Researcher: The target is a BRCT domain-containing protein from Bacilli.

Target sequence: MKDLSQQPIIFTGKLNSLTRLQAQQLAAMLGAFPQTNMNQKIKYVIAGQIEQSMFEILTTKKIKYAETHSVEILNESEFLKWCIWRLQQKNSF

Starting minibinder: DFLFNFLEGSKSTDDKKFAKKAMKLIRKAIKKILKVQDDEKKAVKYLKIFIKIFNAIKNLVKDGESKEDVLEEMEELLAEADID

A model of the two together, with the target as the first chain:
């Protein structure tokens, strides 16, 4: 399980189930550090669907950066599984 | 983590009563999410409700809303989830 707790993460692309704001709020609530701009400290990219437009180019650049800089890439479902896993940890107390 | 630490760290008697009730409702919401975790669509539905509950508590801290109004809102949000 990739643990996003205490890690800087960034969202890119369009999430299917959550808005960008909802996903960022959820990540912060569960202990991650969502970022709005790509930087060298980012450990995880949460990649949604790539829209056909100028935004596709920006999303592709973030994904390409992650692939060439050993930044890990998760999809929305993997992010949601991390959210549920964190909630399970908190429920144990 | 901020919210859980805030609720557990309360010192006043009124704050402790709120923290216990709020934490009970939060754990109920978490249990609903865990019950449906294999159904991603249902899990997302409950996660959205959980976000609303968290925001209600956050607004109490920032805006000084009534603790009883926040608890009522949390209960209404959980009841809405059960209806579907």
């Amino acid at each position: 399980m990739k643990d996003l707790s205490q890690q800087p993460i960034i969202f890119t692309g369009k999430l299917n189930s959550l808005t960008r704001l909802q996903a960022q709020q959820l990540a912060a609530m569960l202990g991650a550090f969502p970022q709005t701009n790509m930087n060298q400290k980012i450990k995880y990219v949460i990649a949604g669907q790539i829209e056909q437009s100028m935004f596709e180019i920006l999303t592709t650049k973030k994904i390409k950066y992650a692939e060439t800089h050993s930044v890990e890439i998760l999809n929305e479902s993997e992010f949601l599984k991390w959210c549920i896993w964190r909630l399970q940890q908190k429920n144990s107390f | 983590d901020f919210l859980f630490n805030f609720l557990e760290g309360s010192k006043s008697t009124d704050d402790k009563k709120f923290a216990k009730k709020a934490m009970k409702l939060i754990r109920k919401a978490i249990k609903k999410i865990l019950k449906v975790q294999d159904d991603e669509k249902k899990a997302v539905k409950y996660l959205k409700i959980f976000i609303k509950i968290f925001n209600a508590i956050k607004n109490l801290v920032k805006d000084g809303e009534s603790k009883e109004d926040v608890l009522e809102e949390m209960e209404e949000l959980l009841a809405e989830a059960d209806i579907d």

Modeller: Every structure and binding effect discussed here is computed, and none is measured.

Researcher: Is the binder predicted to be weaker or stronger with Phe2→Leu?

Modeller: Neither. Neither side chain keeps a steady contact with the target from this spot in the binder's first helix. The starting design remains the template, the one each variant is built from and compared with.

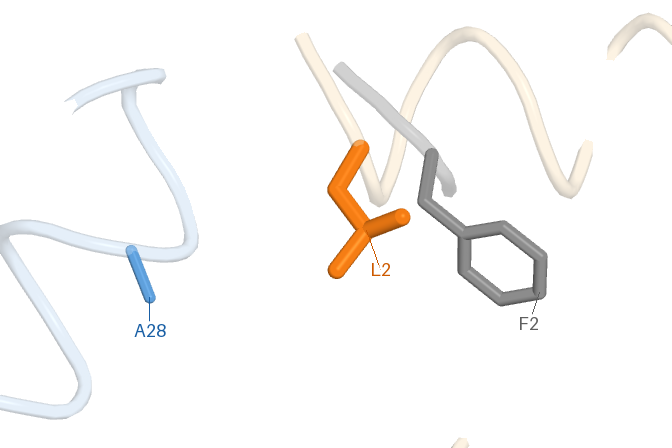
Phe2→Leu near target Ala28, with the old side chain gray, the new one orange and target residues blue. These views use one predicted model apiece and draw its polar contacts as dashes; the text counts only contacts that most of the models share.

Researcher: Characterise the predicted binding outcome of Lys31→Gln.

Modeller: Unchanged binding. Both side chains only graze target Asn91 from the second helix, so the positive charge seems to contribute little. Lys31 stays.

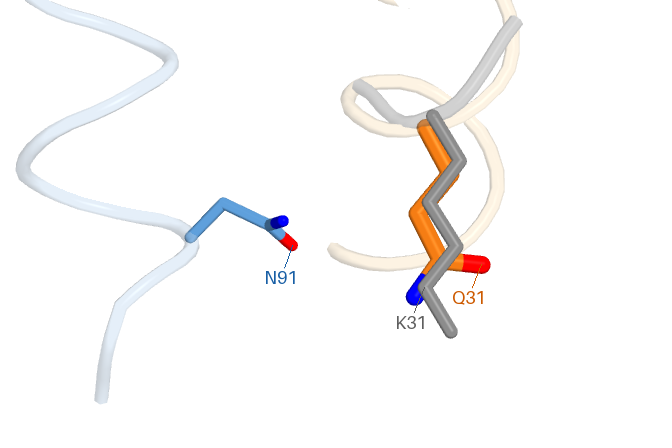
Lys31→Gln with target Asn91.

Researcher: What's the binding verdict on Leu47→Ile?

Modeller: Indifferent: no real change is predicted. Leu47, in the third helix, rests against target Leu26, and isoleucine, equally large and hydrophobic, does the same. The template keeps leucine.

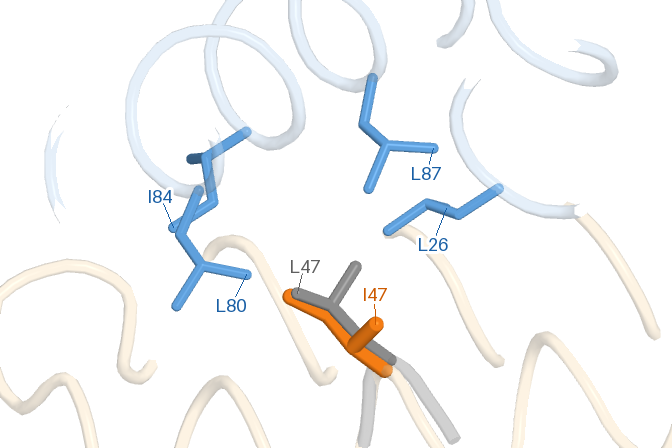
Leu47→Ile with target Leu26, Leu80, Ile84 and Leu87.

Researcher: Evaluate the effect of Ile53→Leu on the modelled affinity.

Modeller: Predicted affinity increases, and this becomes the template. Neither residue at this third-helix position steadily touches the target, but contacts shift elsewhere. Binder Phe50 moves from target Met29 to Leu26, binder Glu40 settles against Ser77, and binder Asp1 gains a backbone hydrogen bond to Ala28. Leucine generally suits helices better than isoleucine, so it may help indirectly by adjusting how the helix sits.

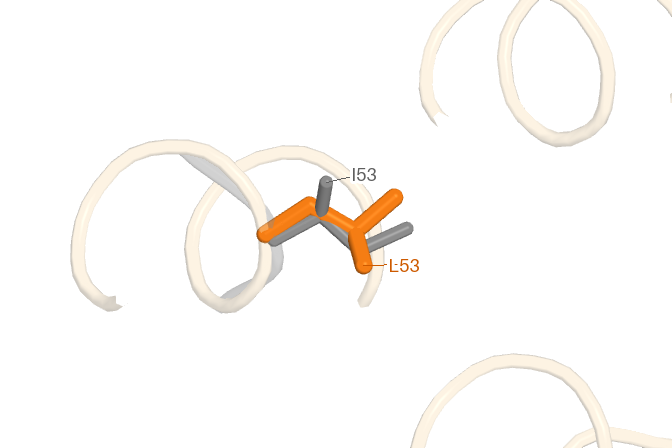
Ile53→Leu, with no target residue close enough to be drawn.

Researcher: Weaker or stronger with Asn55→His?

Modeller: Neither, by prediction. Asn55, in the third helix, only brushes target Gln25 and Met29. Histidine hydrogen-bonds to Gln25, and binder Phe50 regains Met29. The new bond may merely replace bonds to water. Asn55 stays.

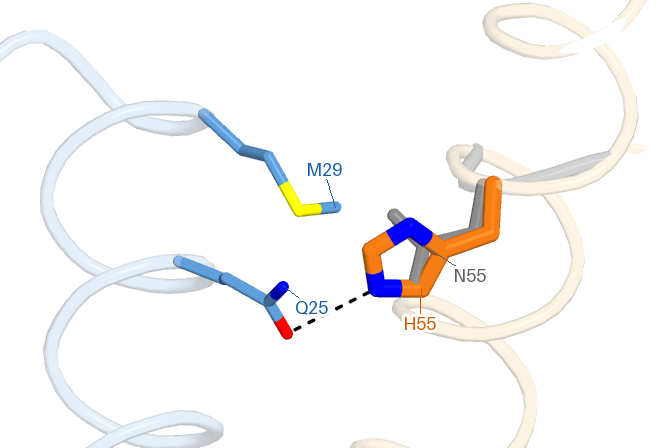
Asn55→His with target Gln25 and Met29.

Researcher: How would you characterise binding with Gln37→Ile?

Modeller: Greatly impaired in the prediction, so Gln37 stays. Both residues lie against target Ile84 from the loop between the second and third helices. Binder Asp1 loses its bond to Ala28, while binder Phe50 gains Met29 and Asn55 bonds to Gln25. That hardly explains so large a drop. Possibly isoleucine, which branches right beside the backbone, fits this loop poorly.

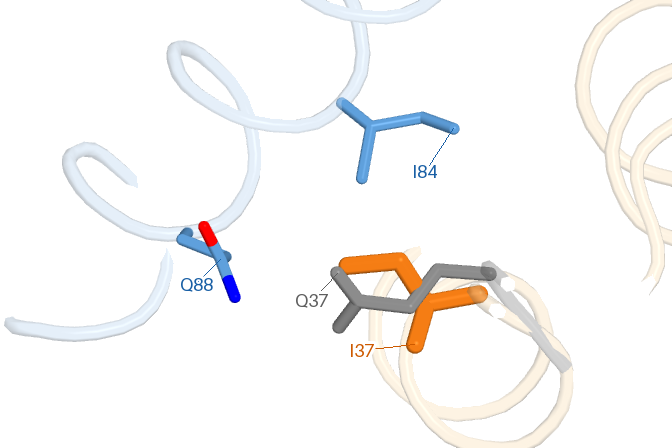
Gln37→Ile with target Ile84 and Gln88.

Researcher: What's the verdict on Ile33→Val?

Modeller: No real change in predicted binding. Valine, though smaller, preserves this second-helix contact with target Leu87, and binder Leu34 now reaches Leu87 too. Either hydrophobic side chain seems sufficient, and the template keeps Ile33.

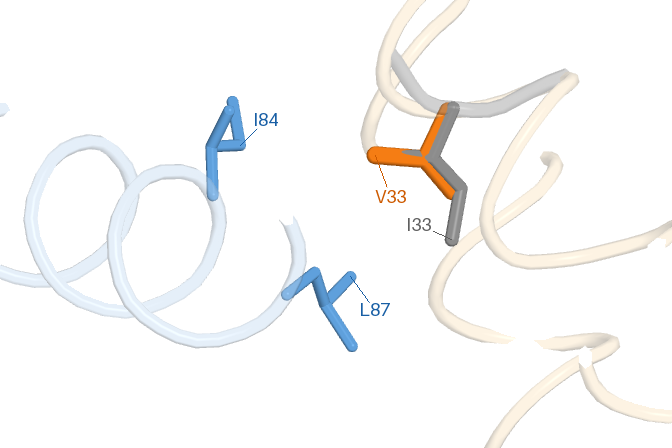
Ile33→Val with target Ile84 and Leu87.

Researcher: Evaluate the effect of Ile30→Val on affinity.

Modeller: Computed affinity increases, and Val30 joins the template. Ile30, in the second helix, touches target Leu87 and Asn91. Valine keeps Leu87 but trades Asn91 for Phe93, the target's terminal residue. Binder Met23 and Ile26 also close around that ring, and binder Phe50 regains Met29. The smaller side chain plausibly makes room for Phe93 in a hydrophobic pocket. The gain comes even though binder Asp1 loses its backbone bonds to Ala28 and Met29 and its salt bridge to Arg86.

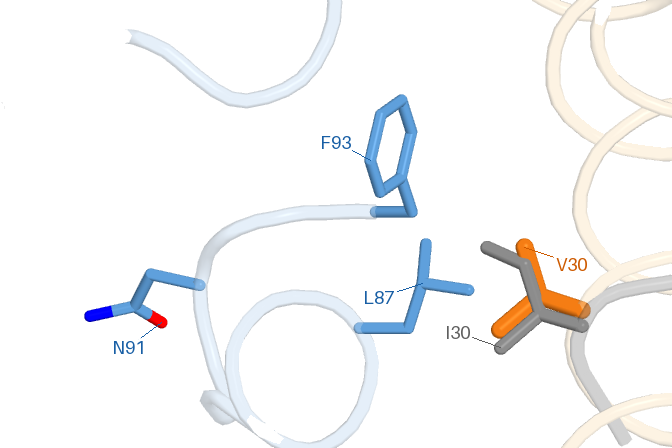
Ile30→Val with target Leu87, Asn91 and Phe93.

Researcher: Is binding weaker or stronger with Glu40→His?

Modeller: Weaker, as modelled. Glu40, in the third helix, hydrogen-bonds to target Ser77 and lies against both it and Leu80. Histidine gives these up to lean on Lys81, and binder Phe54 loses Phe93. Glutamate's flexible stem and hydrogen-bond-accepting tip probably suit this site better than a ring does. Glu40 stays.

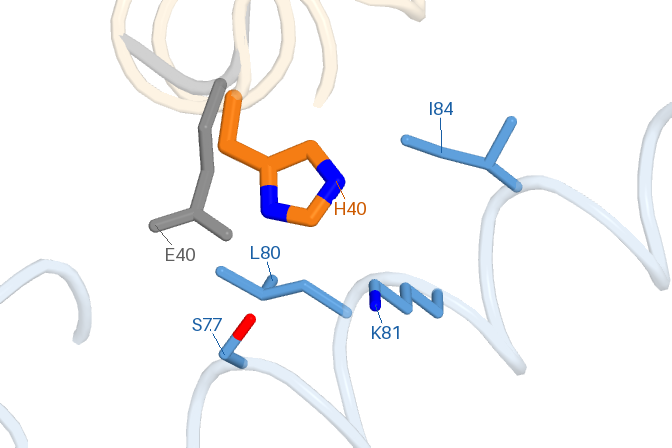
Glu40→His with target Ser77, Leu80, Lys81 and Ile84.

Researcher: Characterise the outcome of Asp1→Ser, Leu3→Glu and Gln37→Ala together.

Modeller: Improved binding is predicted, and all three enter the template. At the binder's tip, Asp1 grazes target Ser92, and serine grazes Asn91 and Ser92. In the first helix, Leu3 has no steady partner, whereas glutamate lies against Phe93. Alanine gives up Gln37's packing with Ile84 and its hydrogen bond to Gln88, only skimming both. Binder Lys48 also loses Gln22. The added Phe93 contact may help, but no mutation can be credited alone.

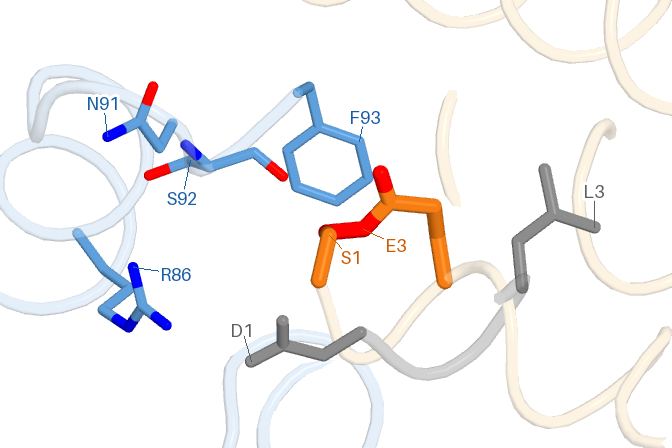
Asp1→Ser and Leu3→Glu with target Arg86, Asn91, Ser92 and Phe93.

Researcher: What's the binding verdict on Ile33→Val in this template?

Modeller: Indifferent again, in the prediction. Both residues meet target Leu87, so the extra methyl group still appears dispensable. Ile33 stays.

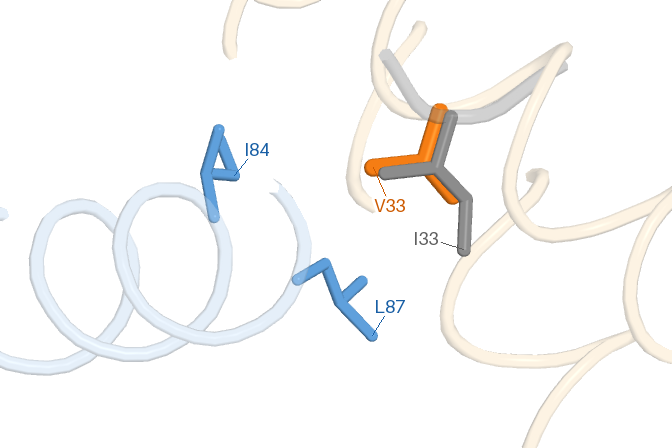
Ile33→Val with target Ile84 and Leu87.

Researcher: Evaluate the effect of Leu47→Tyr.

Modeller: Predicted affinity decreases sharply, so Leu47 stays. Tyrosine keeps target Leu26, reaches Leu80, Cys83 and Ile84, and hydrogen-bonds to the Leu80 backbone. Its neighbors on the binder lose out: Val44 leaves Leu80, Ile51 leaves Leu26, and Lys48 loses its hydrogen bond to the Ser17 backbone. The long, polar-tipped side chain may be wedging the helix out of position.

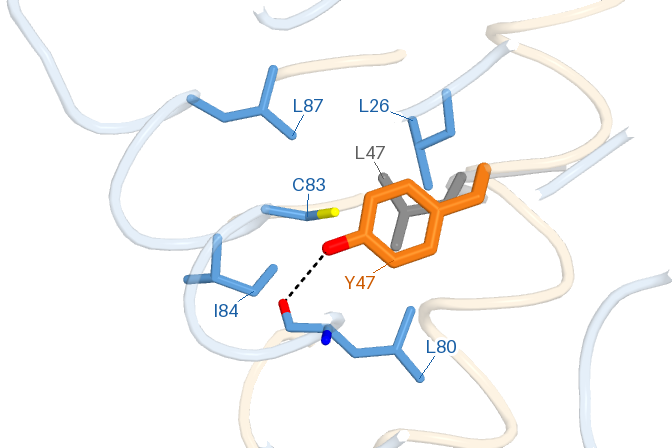
Leu47→Tyr with target Leu26, Leu80, Cys83, Ile84 and Leu87.

Researcher: Weaker or stronger with Asn55→Leu?

Modeller: Neither is predicted. In this template Asn55 hydrogen-bonds to target Gln25. Leucine rests against Gln25 instead, while binder Ile51 loses touch with it. As with histidine, the particular chemistry here seems to matter little. Asn55 stays.

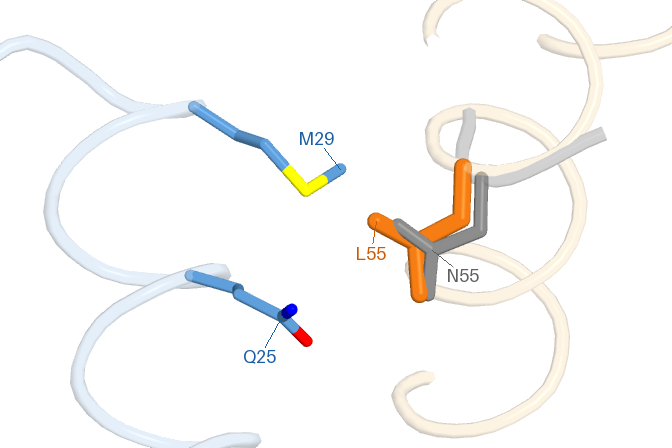
Asn55→Leu with target Gln25 and Met29.

Researcher: Characterise the binding outcome of Leu47→Phe.

Modeller: Unchanged predicted binding, and leucine stays. Phenylalanine keeps target Leu26 and adds Leu80, Cys83, Ile84 and Leu87, without the neighboring losses seen with tyrosine. A ring therefore seems to fit, which points to tyrosine's hydroxyl as the likely problem in this hydrophobic pocket. Still, the extra contacts bring no gain.

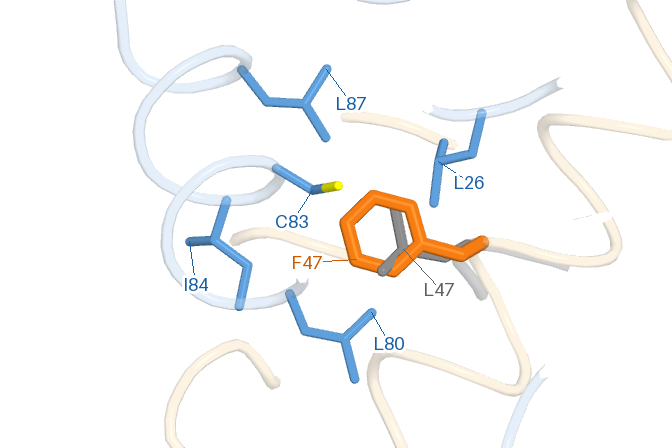
Leu47→Phe with target Leu26, Leu80, Cys83, Ile84 and Leu87.

Researcher: What's the verdict on Ala37→Met?

Modeller: No real change in modelled binding. Methionine nestles against target Ile84 and Gln88, which alanine only skims. Since this flexible side chain is tolerated, isoleucine's earlier penalty more likely reflects shape than hydrophobicity, though the templates differ. Ala37 stays.

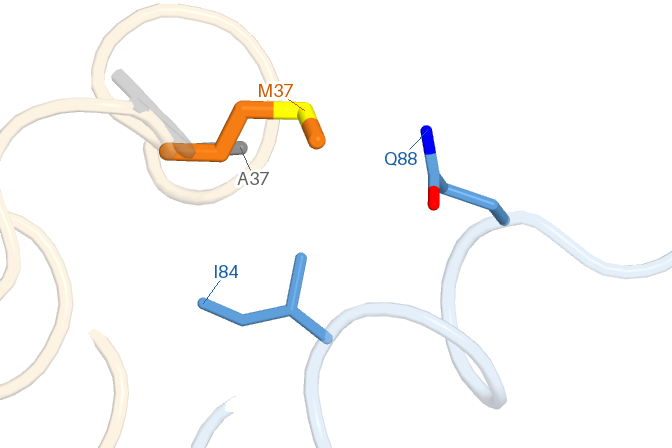
Ala37→Met with target Ile84 and Gln88.

Researcher: Evaluate the effect of Ser1→Ala on affinity.

Modeller: No discernible effect is predicted. The binder's tip shifts from brushing target Asn91 and Ser92 to brushing Met29, Leu30 and Arg86. It makes no firm contact either way, so the hydroxyl appears unimportant. Ser1 stays.

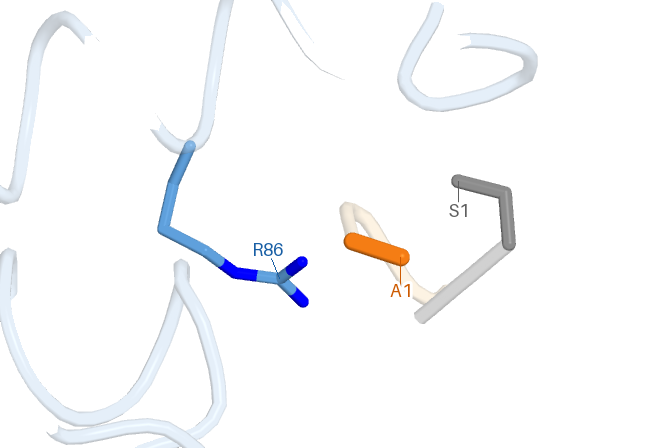
Ser1→Ala with target Arg86, the old binder laid onto the new pose.

Researcher: Is the binder weaker or stronger with Phe2→Leu, Gly9→Arg and Val44→Ile combined?

Modeller: Predicted to be weaker, so none is kept. Phe2 now rests against target Phe93, whereas leucine only grazes Arg86. Position 9, in a loop, has no steady target contact with either residue. In the third helix, Ile44 touches target Ser17 and Leu80 just as valine does. Losing the aromatic pairing is a plausible cause, since Phe2 had no such partner when its replacement was harmless. The other mutations could also contribute.

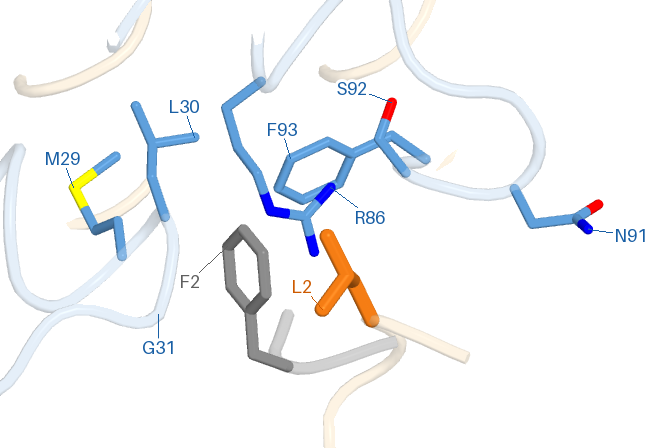
Phe2→Leu with target Met29, Leu30, Gly31, Arg86, Asn91, Ser92 and Phe93.

Researcher: Characterise the binding outcome of Leu47→Val.

Modeller: Impaired binding, according to the prediction, so Leu47 stays. Valine still touches target Leu26, but binder Phe50 loses Leu30 and binder Ile51 loses Gln25. Isoleucine has the same branching and was tolerated in the starting design, so valine is probably just too small.

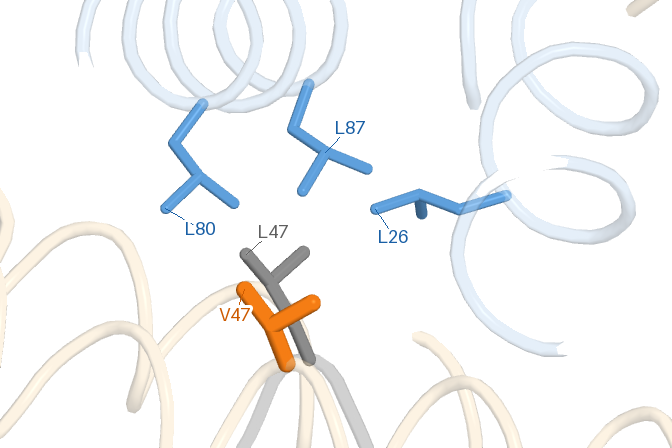
Leu47→Val with target Leu26, Leu80 and Leu87.

Researcher: Which design comes out best overall?

Modeller: The one carrying Ile53→Leu, Ile30→Val, Asp1→Ser, Leu3→Glu and Gln37→Ala. It is predicted to bind far better than the starting design, and its interface is modelled with confidence.

Final sequence: SFEFNFLEGSKSTDDKKFAKKAMKLIRKAVKKILKVADDEKKAVKYLKIFIKLFNAIKNLVKDGESKEDVLEEMEELLAEADID

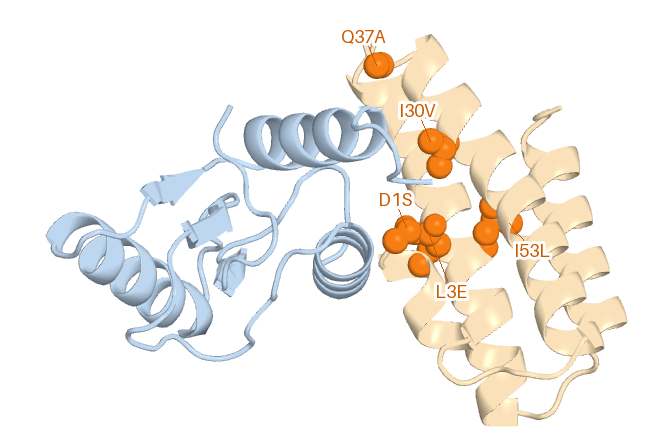
The final complex, with the target pale blue, the binder pale orange and side chains that differ from the start as orange spheres.

Researcher: What does this target want from a binder?

Modeller: The predictions favor hydrophobic cover over target Leu26, Met29, Leu30, Leu80 and Leu87, supplied by binder Val30, Ile33, Leu34, Val44, Leu47, Phe50, Ile51 and Phe54. They also favor a pocket for target Phe93, lined by binder Phe2, Glu3, Met23, Ile26, Arg27, Val30, Phe50 and Phe54. Polar contacts complete the site, with binder Glu40 bonding to Ser77 and Lys48 to the Ser17 backbone.

On the binder, position 30 does better with valine than isoleucine, and position 53, away from the target, with leucine. Position 47 suits a wholly nonpolar side chain at least as large as leucine, and position 40 prefers glutamate. Positions 1, 31, 33 and 55 tolerate the replacements tried there individually.

The predictions argue against tyrosine or valine at 47, histidine at 40 and isoleucine at 37, and less certainly against giving up Phe2 once it meets Phe93. They also suggest that extra contacts alone are a poor guide, especially when a new side chain costs its neighbors theirs.